The target was the plasmid stabilization system protein ParE from Brevundimonas: MKVRLSAQARTDLLGHIAWLDDRSPSAADRAEAAIYLAIDLLTLFPLSGSSCADSTRQFPVRFGRDGYVLRYQVMPDHLLVRRIFHSRQERD

The starting binder was a nanobody (VHH): QVQLQESGGGLVQPGGSLRLSCAASGRISGKYAMSWFRQAPGKEREFVAVAFWVDGNTFYADSVQGRFTVSRDDAKNTVYLQMNSLKPEDTAVYYCAILIARGRFNSEVYWGQGTQVTVSS

Predicted starting complex, target first:
């Protein structure tokens, strides 16, 4: 299954990684890799995340005190990552 | 290049416990995720748990949260799934998989052959 990130999800990712990189480049590297590995796992088993409203699903990626939540949707021919929230971020 | 072998399955009564092992041969270094999946008769394979190479970075399916624990022993190249408070609906073949990062969206995936877990009185 192919993967696509929405424009907002790409912006989310870059912001989270930049924030970490300013504080700890090694933490940023580990977080980015964990997020990509989680997405690859979801391309193999798209229903692994918890169901949400609007036909979306969520998959948390814990990382030390920080964590992220992948908000995604299973499309007929790809996995669409809609958002990548920080675990304490309000999700509208 | 990586071979995975699960063990520790068996027959157990409801409320009982089992510990599954997934032993890796070959090199498992760098950035990776070791995951457990299961497949019950007549159902699709489903996610159970994952442990990332970073300590404490684990995640569980809602159906097993609080009952199952994944852990690693790097000295033995082994990941474990401790299963407590087992229920009949946990009956399945349990598979171990490892995803090894090789770039963005370019993981190598290796699967074990599975081990049977049966929860029945």
């Amino acid at each position: 299954m192919k993967v696509r990130l929405s424009a907002q999800a790409r912006t989310d990712l870059l912001g989270h990684i930049a924030w970490l990189d300013d504080r700890s480049p090694s933490a940023a590297d580990r977080a980015e890799a964990a997020i990509y590995l989680a997405i690859d796992l979801l391309t193999l088993f798209p229903l692994s995340g918890s169901s949400c409203a609007d036909s979306t699903r969520q998959f948390p990626v814990r990382f030390g005190r920080d964590g992220y939540v992948l908000r995604y949707q299973v499309m007929p021919d790809h996995l669409l990552v809609r958002r990548i929230f920080h675990s304490r971020q309000e999700r509208d | 290049q990586v071979q995975l072998q699960e063990s520790g399955g068996g027959l157990v009564q409801p409320g009982g416990s089992l510990r599954l092992s997934c032993a890796a041969s070959g090199r498992i270094s760098g950035k990776y995720a070791m995951s457990w999946f299961r497949q019950a008769p007549g159902k699709e394979r489903e996610f159970v748990a994952v442990a990332f190479w970073v300590d404490g970075n684990t995640f569980y399916a809602d159906s097993v949260q609080g009952r199952f624990t994944v852990s690693r022993d790097d000295a033995k190249n082994t990941v474990y799934l401790q299963m407590n408070s087992l229920k009949p609906e946990d009956t399945a073949v349990y598979y171990c998989a490892i995803l090894i990062a090789r770039g963005r969206f370019n993981s190598e995936v290796y699967w074990g052959q599975g081990t049977q877990v049966t929860v029945s009185s």

The site ran along a helical stretch of the target from D29 to L44, bordered by loop residues F45, S48 and G64 and by strand residues including V3, L5, F59, P60, R62 and F63. The binder met it with all three CDR loops and part of its framework. Numbering is sequential along each chain, not by an antibody scheme. All structures and binding outcomes here were predicted from modeled interfaces, not measured.

The first variant, W53E/F59W, was predicted to weaken binding relative to the starting design. In CDR2, W53 had lain against target R30, A33, A34 and L37, whereas glutamate found no lasting partner. The binder's W59 kept the old contacts with target F59 and P60, so the lost packing at 53 was the likelier cause.

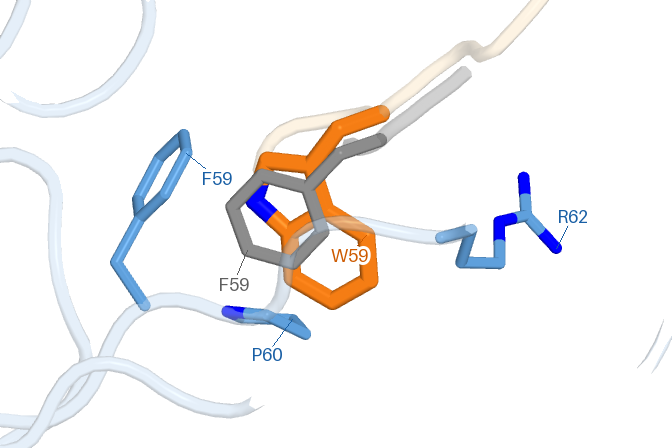
F59W is shown beside target F59, P60 and R62, with the old side chain gray, the new one orange and target residues blue. Here and below, any dashes link polar atoms that lie close in one sampled model; the text goes by what most predictions agree on, which may be fewer bonds.

Predicted binding was also weaker with F52I/V109I. The CDR2 ring of F52 had covered target A34, L37 and A38, but isoleucine reached only A34. In CDR3, I109 just grazed target L44, where valine had packed, and binder S107 lost its backbone hydrogen bond to target D40. Staying hydrophobic was apparently not enough.

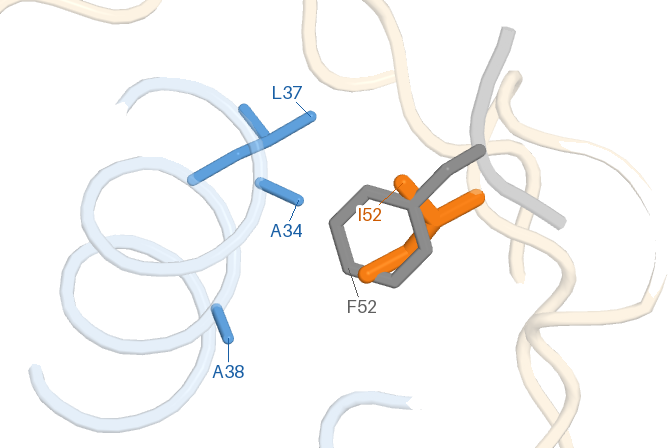
F52I is shown with target A34, L37 and A38.

N57G/A101L was predicted to strengthen binding and became the running best. In CDR3, leucine kept alanine's contact with target L37 and extended to A33, plausibly burying more of the nonpolar helix face. Glycine in CDR2 gave up a hydrogen bond to the backbone of target R62, a loss the pair evidently tolerated.

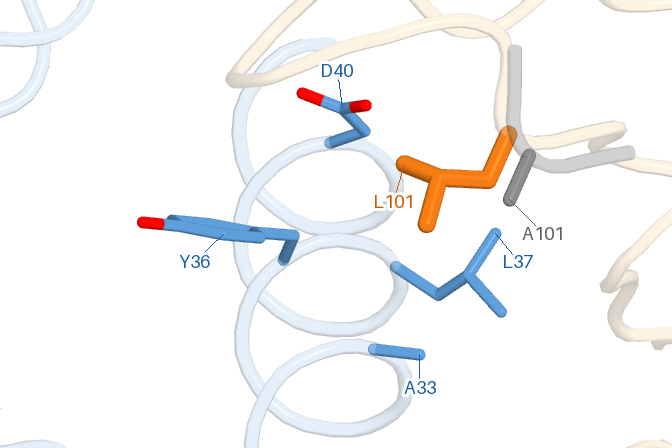
A101L is shown with target A33, Y36, L37 and D40.

With L99K/F105L, predicted binding was far weaker, and no reliable complex emerged. Both positions lay in CDR3: L99 had rested on target D40 and L41, and F105 on V3, L5, Y36 and I39. Burying a charge and shrinking a well-seated ring could each have been costly.

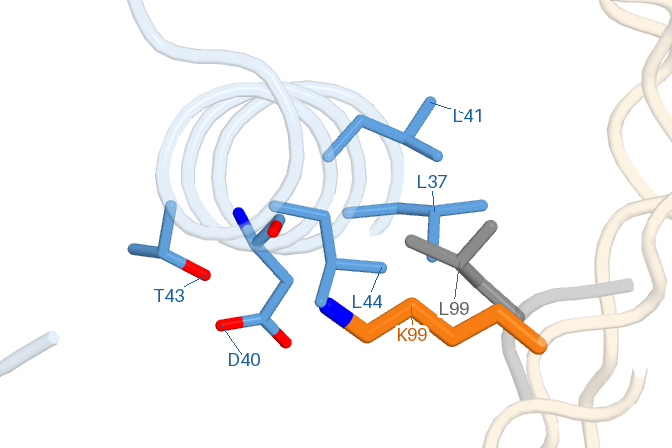
L99K is shown with target L37, D40, L41, T43 and L44.

K31P/D55G gave stronger predicted binding and was carried forward. In CDR1, proline retained the contact with target A33 but surrendered lysine's salt bridge to D29. In CDR2, D55 had lacked a steady partner, and glycine lightly brushed target R62, F63 and G64. Removing an unpaired charge may have helped the loop settle, as binder V54 shifted from target F63 to A33 and A34.

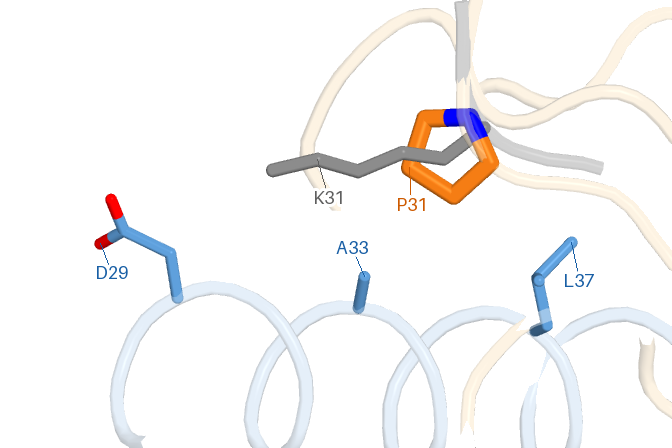
K31P is shown with target D29, A33 and L37.

L99N/N106D was predicted to weaken binding sharply. Asparagine only skimmed the surface around target D40 and L41 that leucine had covered, and binder S107 lost its backbone hydrogen bond to D40. Position 106 stayed marginal, although aspartate there placed a like charge near target D40.

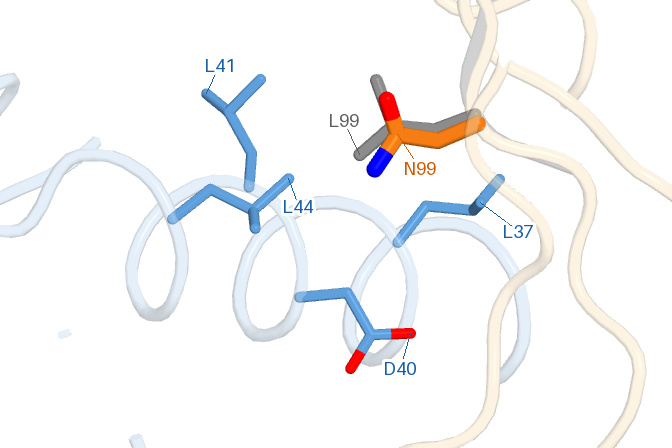
L99N is shown with target L37, D40, L41 and L44.

P31Y/S35M, both in CDR1, was predicted to strengthen binding and became the new running best. Where proline had met only target A33, tyrosine packed against D29, R30 and A33 and hydrogen-bonded to D29. Methionine reached target L41 and F45, a nonpolar patch that serine had scarcely approached. Either could have supplied the gain. In this design, binder G55 also formed a backbone-to-backbone hydrogen bond with target G64.

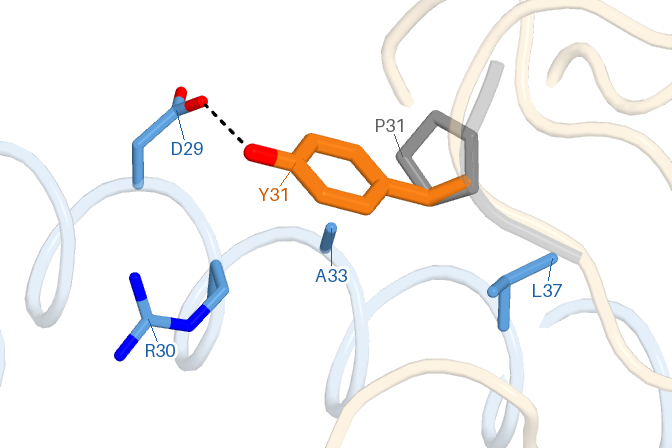
P31Y is shown with target D29, R30, A33 and L37.

Predicted binding fell steeply with Y31P/G55D, which restored two earlier residues. Proline again touched only target A33, and aspartate leaned on target F63 instead of bonding to G64. Binder M35 also lost target F45, suggesting that its packing depended on how the loops sat.

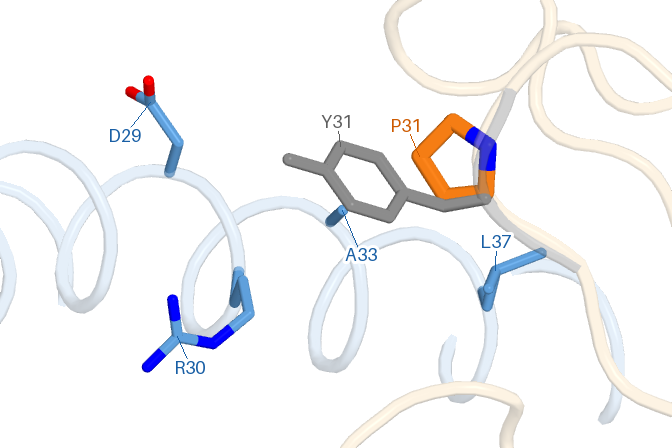
Y31P is shown with target D29, R30, A33 and L37.

F52Y/F105I led to much weaker predicted binding. Tyrosine kept target L37 but lost A38 and F59, perhaps because its hydroxyl suited that nonpolar space poorly. Isoleucine at 105 lost the whole cluster of target V3, L5, Y36 and I39, which seemed to need a ring's reach.

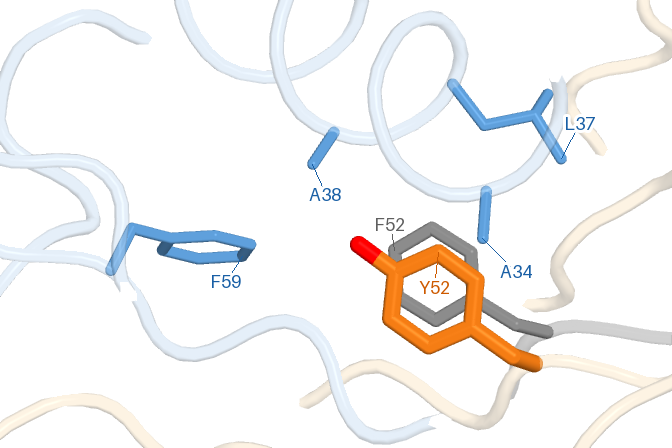
F52Y is shown with target A34, L37, A38 and F59.

G55A/G57D was predicted to weaken binding. Aspartate at 57 made firmer contact with target R62 than glycine had, but alanine at 55 lost the bond to G64. Glycine can adopt backbone angles that other residues resist, which may have allowed that close approach.

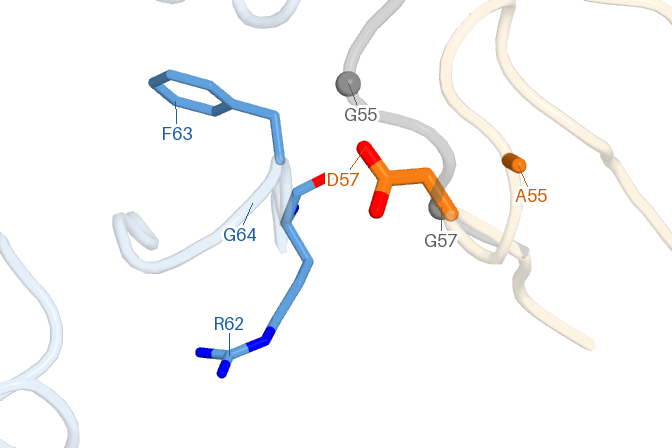
G55A/G57D is shown with target R62, F63 and G64, the old binder laid onto the new pose.

For Y31D/V54P, predicted binding was far weaker. Aspartate formed a salt bridge with target R30 but gave up tyrosine's hold on D29. Proline barely reached R30, whereas valine had packed against both target R30 and A34. The new ion pair apparently could not repay those losses.

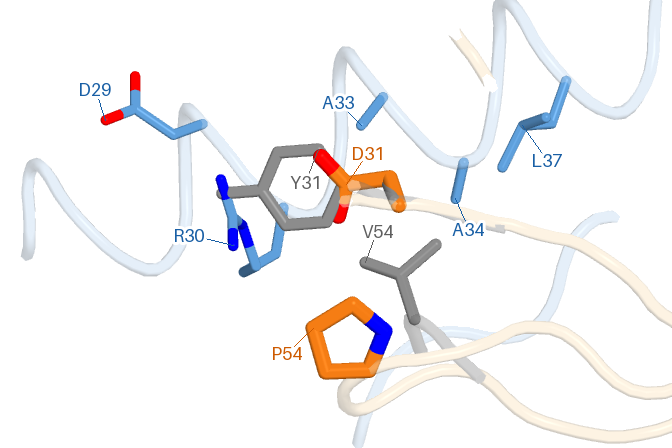
Y31D/V54P is shown with target D29, R30, A33, A34 and L37.

V54E/G55D was likewise predicted to weaken binding greatly. Glutamate traded valine's packing for a salt bridge to target R30, while D55 lost the G64 bond and found no replacement. Binder W53 gained contacts on the helix, but Y31 slipped off target D29.

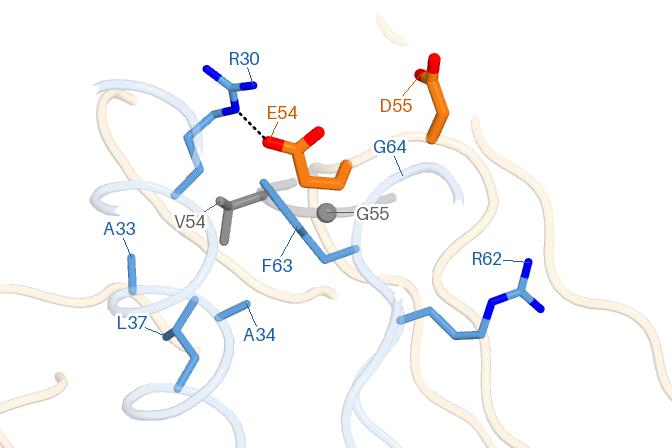
V54E/G55D is shown with target R30, A33, A34, L37, R62, F63 and G64.

Weaker binding was predicted for V54E/L99I. Here the glutamate held no stable contact at all. Isoleucine kept target D40 and L41 but exchanged L44 for L37, and binder Y31 lost its hydrogen bond to target D29. The smaller drop than with V54E/G55D was consistent with a benefit from keeping G55.

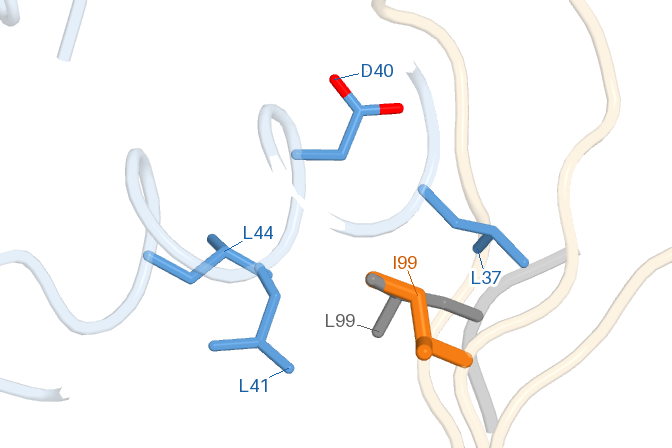
L99I is shown with target L37, D40, L41 and L44.

Y31A/R104P made predicted binding far weaker and left no trustworthy pose. Alanine removed the ring and hydroxyl that had engaged target D29, R30 and A33. Proline replaced an arginine lying against target Y36 and may also have distorted CDR3.

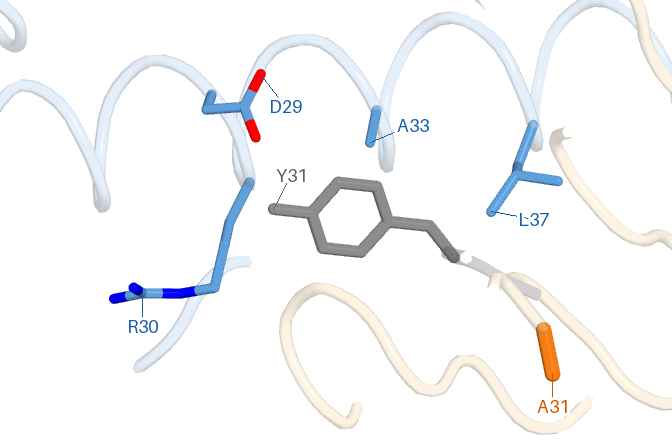
Y31A is shown with target D29, R30, A33 and L37, the variant laid onto the earlier design's pose.

V50I/G55W was predicted to weaken binding substantially. Tryptophan packed against target R30, A34 and F63 but forfeited the G64 bond, while isoleucine loosened valine's contact with target L41. Binder M35 and F47 both left target F45, so the added bulk may have shifted the whole binder.

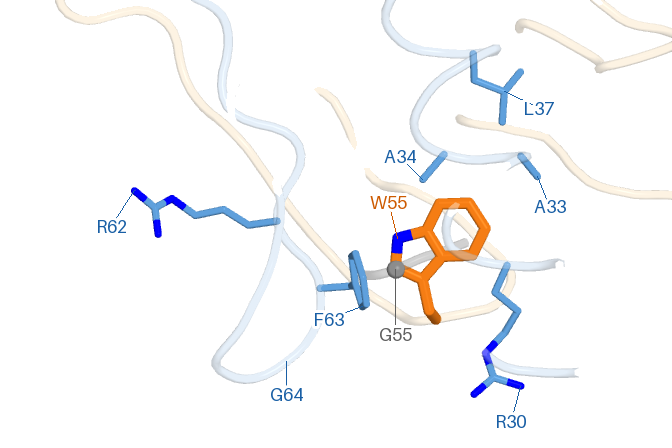
G55W is shown with target R30, A33, A34, L37, R62, F63 and G64.

Predicted binding dropped markedly with Y31D/N106R. Aspartate touched only target A33, losing tyrosine's contacts with D29 and R30. Arginine, despite its complementary charge, remained as peripheral to target D40 as asparagine had been.

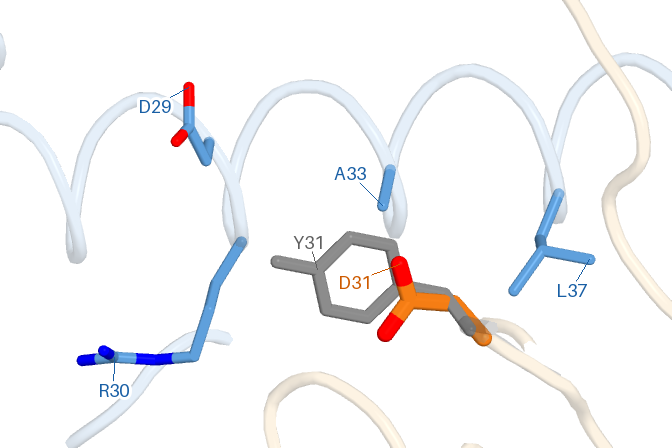
Y31D is shown with target D29, R30, A33 and L37.

Y32D/G55A gave much weaker predicted binding, with no dependable model of the complex. Y32 in CDR1 had only grazed target L37, and G55A had already appeared in a milder setback. The contacts did not explain the severity, though Y32 may have supported the binder's own loops.

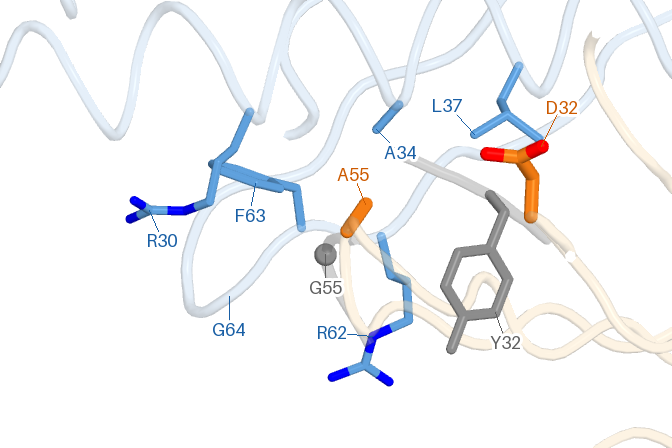
Y32D/G55A is shown with target R30, A34, L37, R62, F63 and G64.

F52V/G57D was predicted to weaken binding severely, again without a credible pose. Valine was probably too short to span target L37, A38 and F59 as phenylalanine had. Since G57D, near target R62, had left a modeled interface in place before, suspicion fell mainly on position 52.

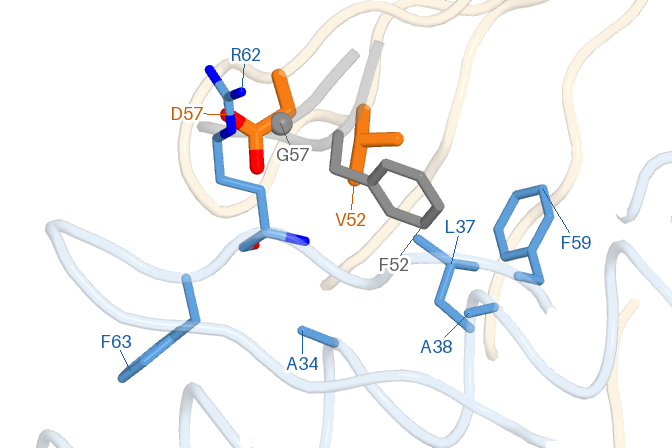
F52V/G57D is shown with target A34, L37, A38, F59, R62 and F63.

With V50L/V54L, predicted binding was weaker. L50 made only glancing contact with target L41, and L54 lost target R30 and A34. Both side chains were larger yet packed less, suggesting that valine's compact shape suited these CDR2 positions.

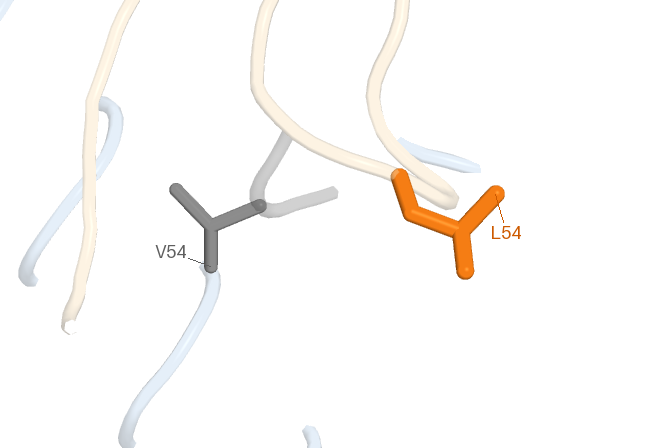
V54L is shown with the old binder laid onto the new pose and no target residue near enough to draw.

The best design overall carried K31Y/S35M/D55G/N57G/A101L. Its modeled interface was confident, and its predicted binding was far stronger than that of the start: QVQLQESGGGLVQPGGSLRLSCAASGRISGYYAMMWFRQAPGKEREFVAVAFWVGGGTFYADSVQGRFTVSRDDAKNTVYLQMNSLKPEDTAVYYCAILILRGRFNSEVYWGQGTQVTVSS

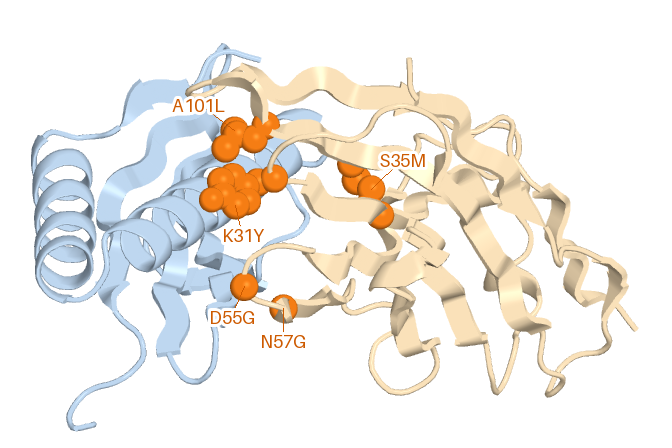
The final complex is shown with the target pale blue, the binder pale orange and side chains that differ from the start as orange spheres.

Because substitutions always came in pairs, individual roles remained inferences. The predictions favored a well-fitted nonpolar surface along the target helix, with phenylalanine at binder position 52 over target L37, A38 and F59, and at 105 against target V3, L5, Y36 and I39. They favored leucines at 99 and 101, compact valines at 50 and 54, and methionine at 35, joining framework F37, R45 and F47 around target F45.

The favored polar contacts came from tyrosine at binder position 31 to target D29, the backbone of glycine at 55 to target G64, and serine at 107 to target D40, with glycine also preferred at 57. The predictions argued against replacing either key phenylalanine, putting polar or charged residues at 99, adding a side chain at 55, or trading packing for acidic residues at 31, 53 or 54, even where a salt bridge to target R30 could form.